User: The target is the S4 domain-containing protein YaaA.

Target sequence: MIIIKYFTIVGDCITLGQFLKEESIVSSGGQAKFYLQDNPVTLNGALENRRGKKIRVGDHLLVDGQEYEFRRED

Starting nanobody, numbered sequentially: QVQLQESGGGLVQPGGSLRLSCAASGSFDLILDGGWYRQAPGKQREQVATIFLSGGPMYADSVKGRFTISRDNAKNTVYLQMNSLKPEDTAVYYCNANFLGPRRRLASSWGQGTQVTVSS

The two are predicted to dock like this:
Amino acid sequence: MIIIKYFTIVGDCITLGQFLKEESIVSSGGQAKFYLQDNPVTLNGALENRRGKKIRVGDHLLVDGQEYEFRRED
Amino acid sequence: QVQLQESGGGLVQPGGSLRLSCAASGSFDLILDGGWYRQAPGKQREQVATIFLSGGPMYADSVKGRFTISRDNAKNTVYLQMNSLKPEDTAVYYCNANFLGPRRRLASSWGQGTQVTVSS
Repeated sequence: MIIIKYFTIVGDCITLGQFLKEESIVSSGGQAKFYLQDNPVTLNGALENRRGKKIRVGDHLLVDGQEYEFRRED
Repeated sequence: QVQLQESGGGLVQPGGSLRLSCAASGSFDLILDGGWYRQAPGKQREQVATIFLSGGPMYADSVKGRFTISRDNAKNTVYLQMNSLKPEDTAVYYCNANFLGPRRRLASSWGQGTQVTVSS
């Protein structure tokens, strides 16, 4: 069963690498680079492998078999 | 191991409509998201529409209000209803889908493309 998860962005955006660290998928930015080389992710349906890619409110990310929807902190 | 088959392309007059279908077959557990891209001669492939696992859609600005993406998970099929077609919509349309494969690995597949031509 696939569950859609929500992630709250503090500020304007979060980078893909920072998101991977915040979710404990990787432990460092260096690990994020290698993770993305070996593990495809999609941002809004398009493959993304750059850890510096900015993710914003309303974006959808597929990673580790999970869909994340990004939303604003209130 | 996952095959996407597009259908529904063709020649249509400006203002006309077409409905594209993208049927997935092969070894997979679930379509996670699916979408349509298009490529006109001499141009880069561009994202047209994507439908997410949630059922929510996303559209390129150039097609909002004219195109509708939908999915039928029971048939493993993604649809694109194209209304009010314009000559600038002329392109080869490609289906793309991302799947949950064995061991929960993300896999991506592309169809072969279907020609859409809008001309009087």

Advisor: All structures and changes in binding described here are computed predictions, not measurements.

User: What happens with Asp33 to Leu, in the binder's CDR1?

Advisor: Predicted affinity falls sharply. Asp33 hydrogen-bonds to the target's Thr42 and rests against its Leu62, while the mutant cannot be placed reliably on the target. Leucine might suit a neighbor like Leu62, but it cannot make the hydrogen bond, which may be the more important contact. The starting design remains the template.

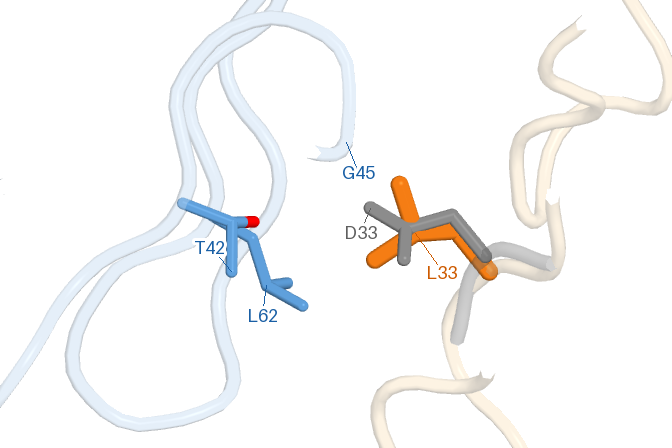
Asp33 to Leu beside target Thr42, Gly45 and Leu62, with the old side chain gray, the new one orange and target residues blue. Each close-up shows one of several predicted models, with close polar atoms joined by dashes; only those that persist from model to model count as bonds in the text.

User: What about Phe52 to Leu, in CDR2?

Advisor: The modelled interaction gets weaker, so Phe52 stays. Its ring lies against the target's Asn44 and His60, and with leucine no dependable binding arrangement emerges. Leucine is also hydrophobic, but it is smaller and lacks the flat face that probably suits these neighbors.

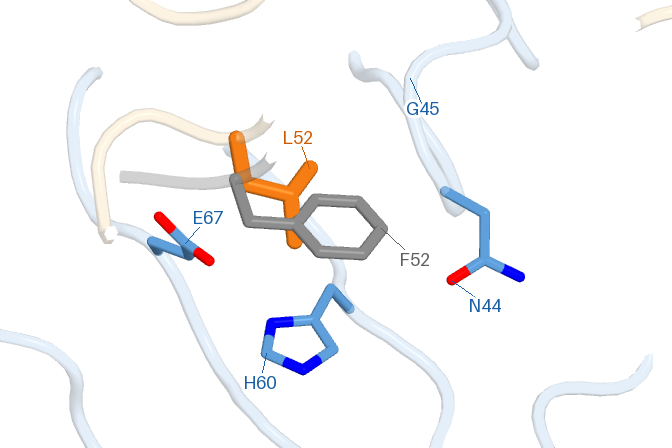
Phe52 to Leu, with target Asn44, Gly45, His60 and Glu67.

User: And Phe52 to His?

Advisor: That is a large predicted loss, and the template is unchanged. Histidine keeps a flat ring, yet the mutant's position on the target is uncertain. A smaller, more polar ring seems a poor substitute for phenylalanine against the target's Asn44 and His60.

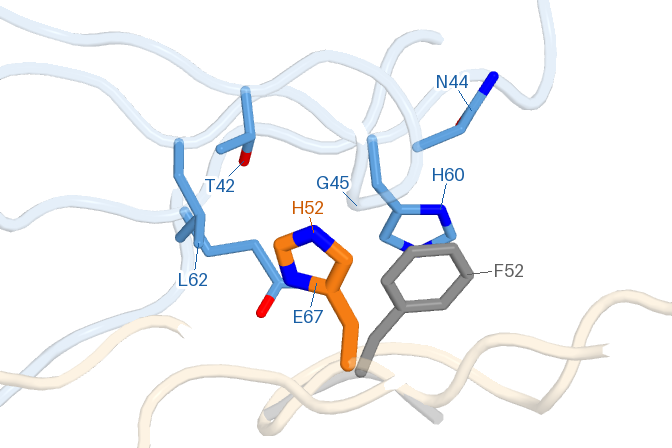
Phe52 to His, laid onto the template's pose near target Asn44, His60 and Glu67.

User: How does Asn98 to His, in CDR3, fare?

Advisor: Predicted affinity rises, and this mutant becomes the template. Asn98 hydrogen-bonds to the backbone of the target's Gly45, whereas histidine gives that up and sits against the target's Thr42 and Leu47. Elsewhere, the binder's Arg104 gains a salt bridge to the target's Asp64. The ring may cover this partly nonpolar patch better than a small amide, though its contribution cannot be separated from that of the salt bridge.

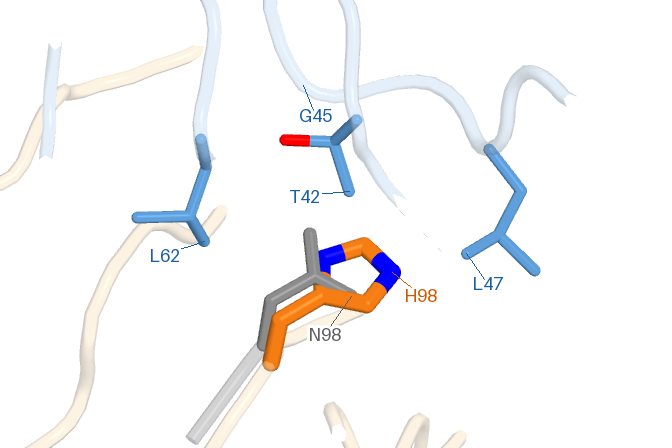
Asn98 to His, with target Thr42, Gly45, Leu47 and Leu62.

User: What does Leu30 to Arg do in CDR1?

Advisor: It is expected to help, so Arg30 joins His98 in the template. Both leucine and arginine only graze the target's Ile2, so the local contacts do not explain the result. Farther off, the binder's Ser108 gains contact with the target's Leu47, while its Ser54 loses contact with the target's Ile4. Any benefit may be indirect, through a shift in how the loops sit.

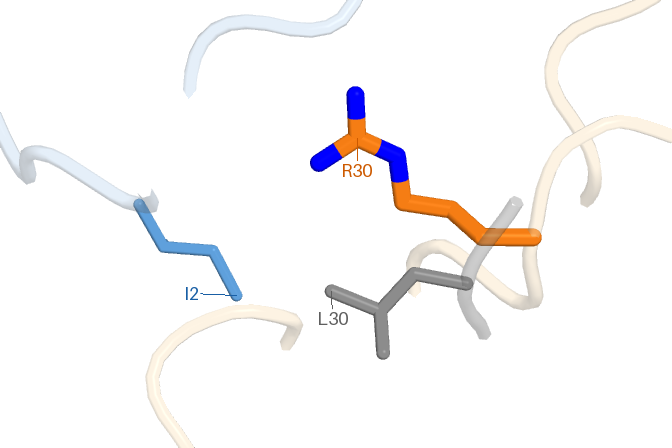
Leu30 to Arg, with target Ile2.

User: What if Ser108, in CDR3, goes to Asp?

Advisor: The edit is predicted to be deleterious and is dropped. Serine nestles against the target's Leu47, but aspartate hardly reaches it. A charged group prefers water to a hydrocarbon neighbor, which could explain the retreat. The binder's Leu106 picks up contact with the target's Val41, apparently without compensating.

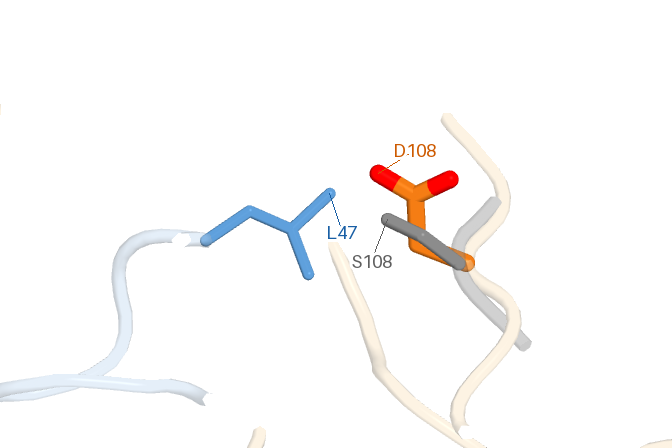
Ser108 to Asp, with target Leu47.

User: How about Thr50 to Pro, in CDR2?

Advisor: The modelled interaction gets much weaker, and Thr50 is kept. Threonine only brushes the target's Asn44 and Gly45, while proline makes fuller contact with Asn44. The binder's Leu106 also gains the target's Val41, but its Ser108 loses the target's Leu47. Proline restricts the backbone and removes an amide hydrogen, so it may disturb the strand leading into the loop. More contact need not mean a better design.

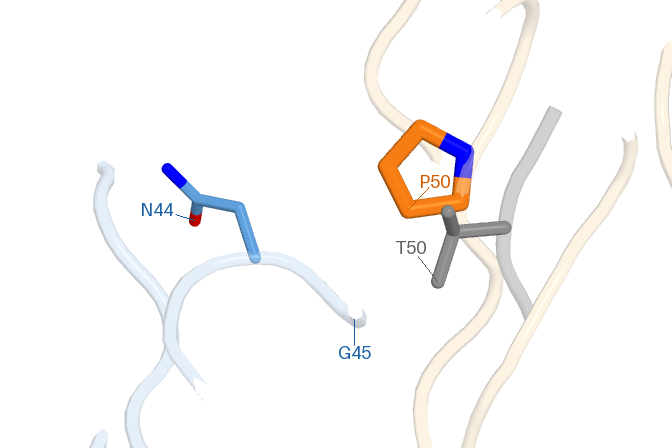
Thr50 to Pro, with target Asn44 and Gly45.

User: What does Phe52 to Leu do now that the template carries Arg30 and His98?

Advisor: Predicted affinity falls steeply, so the template keeps Phe52. This time leucine has a defined place against the target's Asn44 and His60 and also reaches its Glu67, while the binder's Ser54 regains the target's Ile4. The list of partners does not account for the loss. As with the earlier edits here, the large nonpolar ring seems to supply a fit that the replacement lacks.

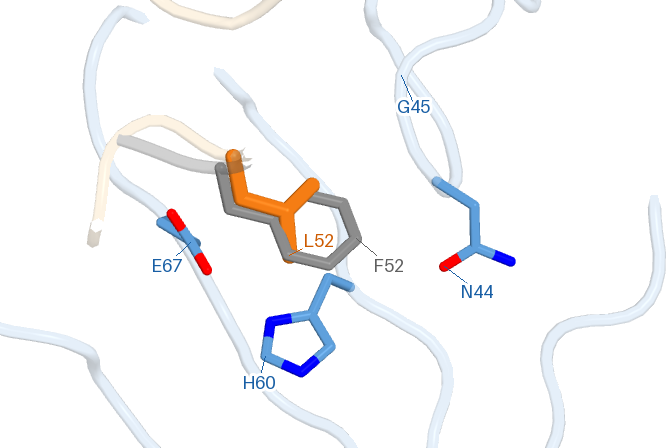
Phe52 to Leu, with target Asn44, Gly45, His60 and Glu67.

User: And Arg105 to Lys, in CDR3?

Advisor: This is predicted to be about neutral, and the template stays as it is. Arginine hydrogen-bonds to the backbone of the target's Asp38, whereas lysine only skims that residue. The hydrogen bond therefore looks dispensable, at least when the positive charge is preserved.

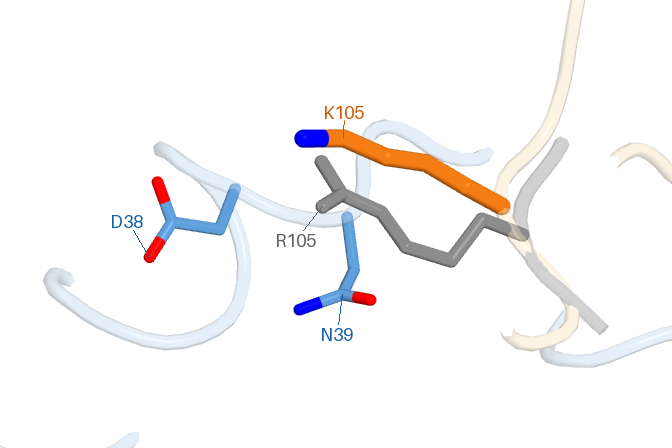
Arg105 to Lys, with target Asp38 and Asn39.

User: What comes of Leu106 to Val, next along the loop?

Advisor: It is expected to hurt badly and is not kept. In the template, Leu106 leans on the target's Thr42, but the valine mutant has no trustworthy placement. Valine is shorter and branches right beside the backbone, so it may fall short of the surface or change the loop's shape.

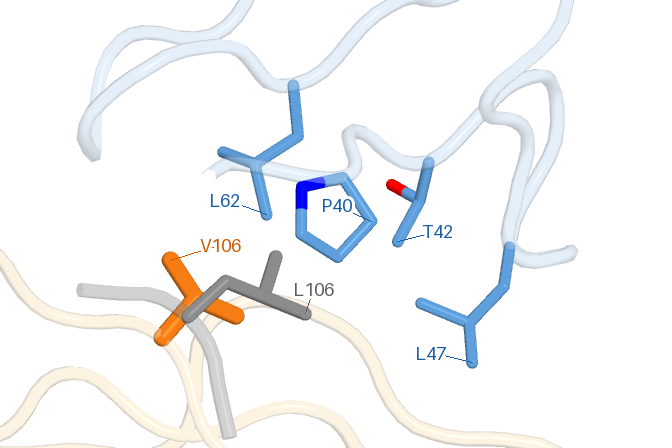
Leu106 to Val, laid onto the template's pose near target Pro40, Thr42, Leu47 and Leu62.

User: What about Arg105 to Glu?

Advisor: The result is a predicted loss, so Arg105 remains. The hydrogen bond to the backbone of the target's Asp38 disappears, and glutamate finds no lasting partner. The binder's Leu106 gains the target's Pro40, while its Ser108 loses the target's Leu47. Since lysine also gives up the hydrogen bond with little effect, the likelier problem is a negative charge near the acidic Asp38.

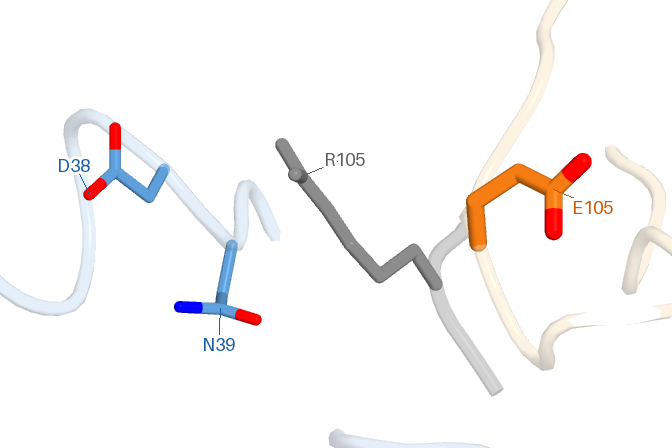
Arg105 to Glu, with target Asp38 and Asn39.

User: How does Phe52 to Asn compare with the template?

Advisor: The modelled interaction is far weaker, and the edit is discarded. The ring that meets the target's Asn44 and His60 gives way to a small amide, and the arrangement of the complex becomes uncertain. Together with leucine and histidine, this suggests that the site needs size, flatness and nonpolar character at once.

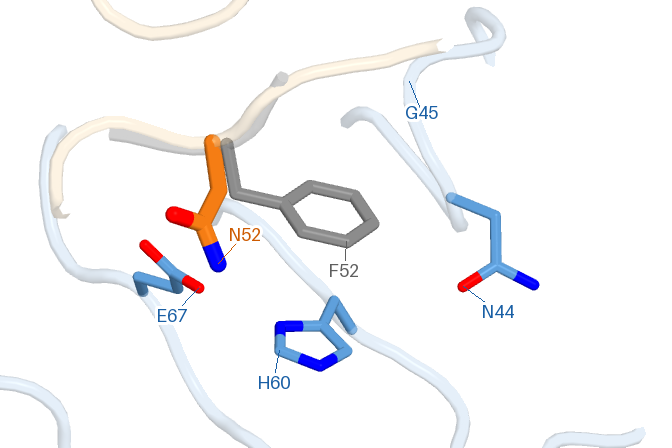
Phe52 to Asn, laid onto the template's pose near target Asn44, Gly45, His60 and Glu67.

User: And Thr50 to Arg?

Advisor: Predicted affinity drops a long way, leaving the template unchanged. Threonine has only glancing contact with the target's Asn44 and Gly45, and the arginine mutant cannot be positioned with confidence. There may be too little room for a long, charged side chain. Proline and arginine could do harm in different ways, but both suggest that threonine matters more than its light contact implies.

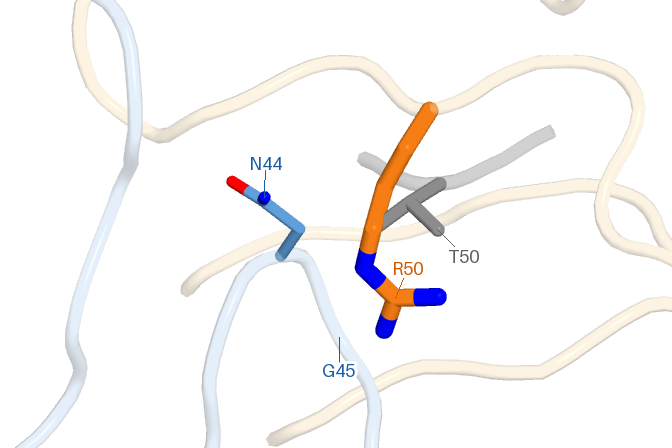
Thr50 to Arg, with target Asn44 and Gly45.

User: What happens with Leu32 to Ile, in CDR1?

Advisor: It is predicted to be strongly deleterious, so Leu32 stays. Leucine makes a hydrophobic contact with the target's Leu62, while the isoleucine mutant yields no reliable model of the complex. The side chains are isomers, which points to shape: moving the branch toward the backbone may spoil the contact or the loop's conformation.

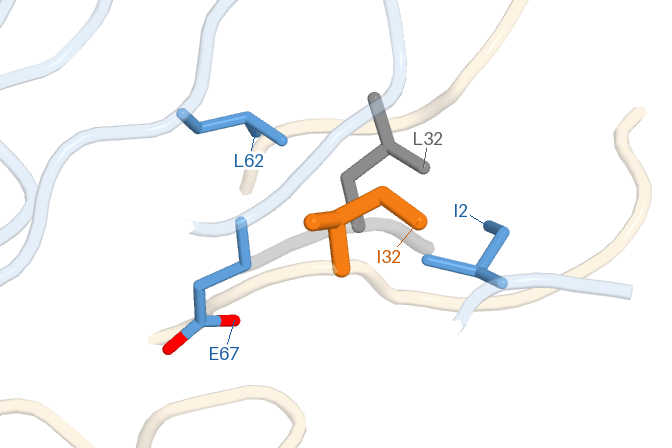
Leu32 to Ile, with target Ile2, Leu62 and Glu67.

User: What about Leu106 to Ile?

Advisor: Predicted affinity falls, though less than with valine, and Leu106 is retained. Isoleucine contacts the target's Leu62 instead of its Thr42, and the binder's Ser54 regains the target's Ile4. Both replacements branch next to the backbone, which seems to suit this position poorly. Isoleucine's extra carbon may soften the cost by letting it reach another hydrophobic partner.

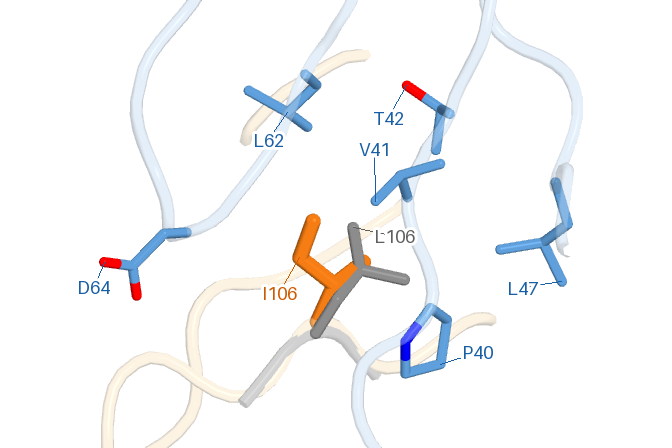
Leu106 to Ile, with target Pro40, Val41, Thr42 and Leu62.

User: And Met58 to Ile, in CDR2?

Advisor: This gives a large predicted loss and is not carried forward. Both side chains lie against the target's Asn44. The mutant even adds contacts, with the binder's Arg30 settling against the target's Ile2 and its Leu106 against the target's Pro40 and Val41. The contacts thus leave the loss unexplained, though flexible, unbranched methionine may adapt to the surface more easily.

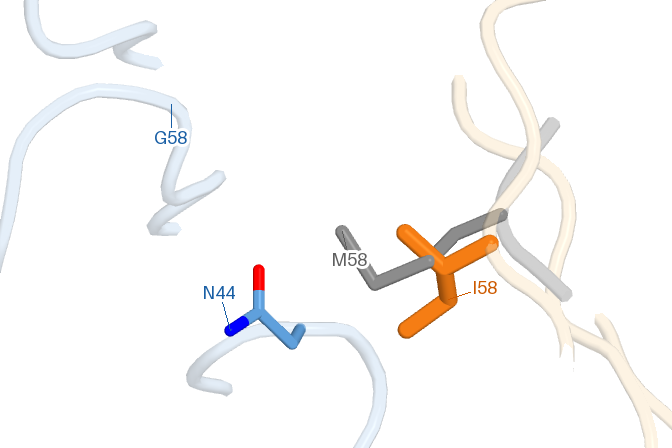
Met58 to Ile, with target Asn44 and Gly58.

User: Which design comes out best overall?

Advisor: It is the template carrying Asn98 to His and Leu30 to Arg. Its predicted binding is much stronger than that of the starting design, although confidence in the modelled interface is only moderate.

Final sequence: QVQLQESGGGLVQPGGSLRLSCAASGSFDRILDGGWYRQAPGKQREQVATIFLSGGPMYADSVKGRFTISRDNAKNTVYLQMNSLKPEDTAVYYCNAHFLGPRRRLASSWGQGTQVTVSS

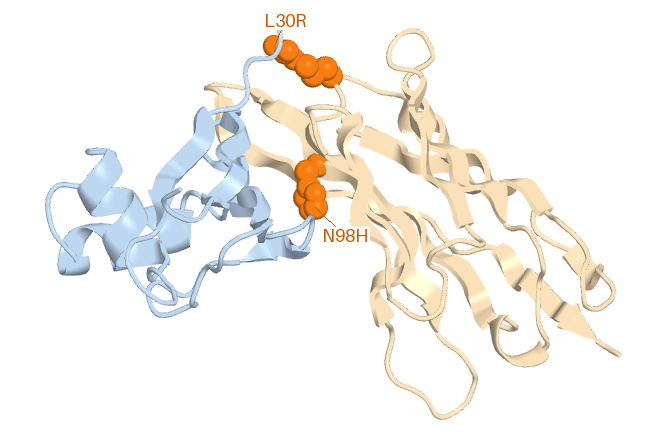
The whole final complex, with the target pale blue, the binder pale orange and the side chains that differ from the start as orange spheres.

User: What does this target want from a binder?

Advisor: The predictions favor closely fitting side chains around the target's Thr42, Asn44, Leu47, His60 and Leu62. On the binder, that means phenylalanine at 52 against Asn44 and His60, methionine at 58 against Asn44, and leucines at 32 and 106 against Leu62 and Thr42, respectively. Aspartate at 33 supplies a hydrogen bond to Thr42, histidine at 98 covers Thr42 and Leu47, and a small, uncharged serine at 108 suits Leu47.

They also favor arginine or lysine at binder position 105, near the target's Asp38, and arginine over leucine at 30, for reasons that remain unclear. In the final model, the binder's Arg104 forms a salt bridge with the target's Asp64, its Gln47 hydrogen-bonds to the backbone of the target's Asn44, and its Leu53 and Ser54 hydrogen-bond to the target's Glu67. No mutant tests those binder residues directly.

The predictions argue against leucine at binder position 33, smaller or more polar residues at 52, proline or arginine in place of Thr50, and acidic residues at 105 or 108. They also disfavor isoleucine at 32, 58 or 106 and valine at 106, which suggests that hydrophobic side chains at this interface need a matching shape as well.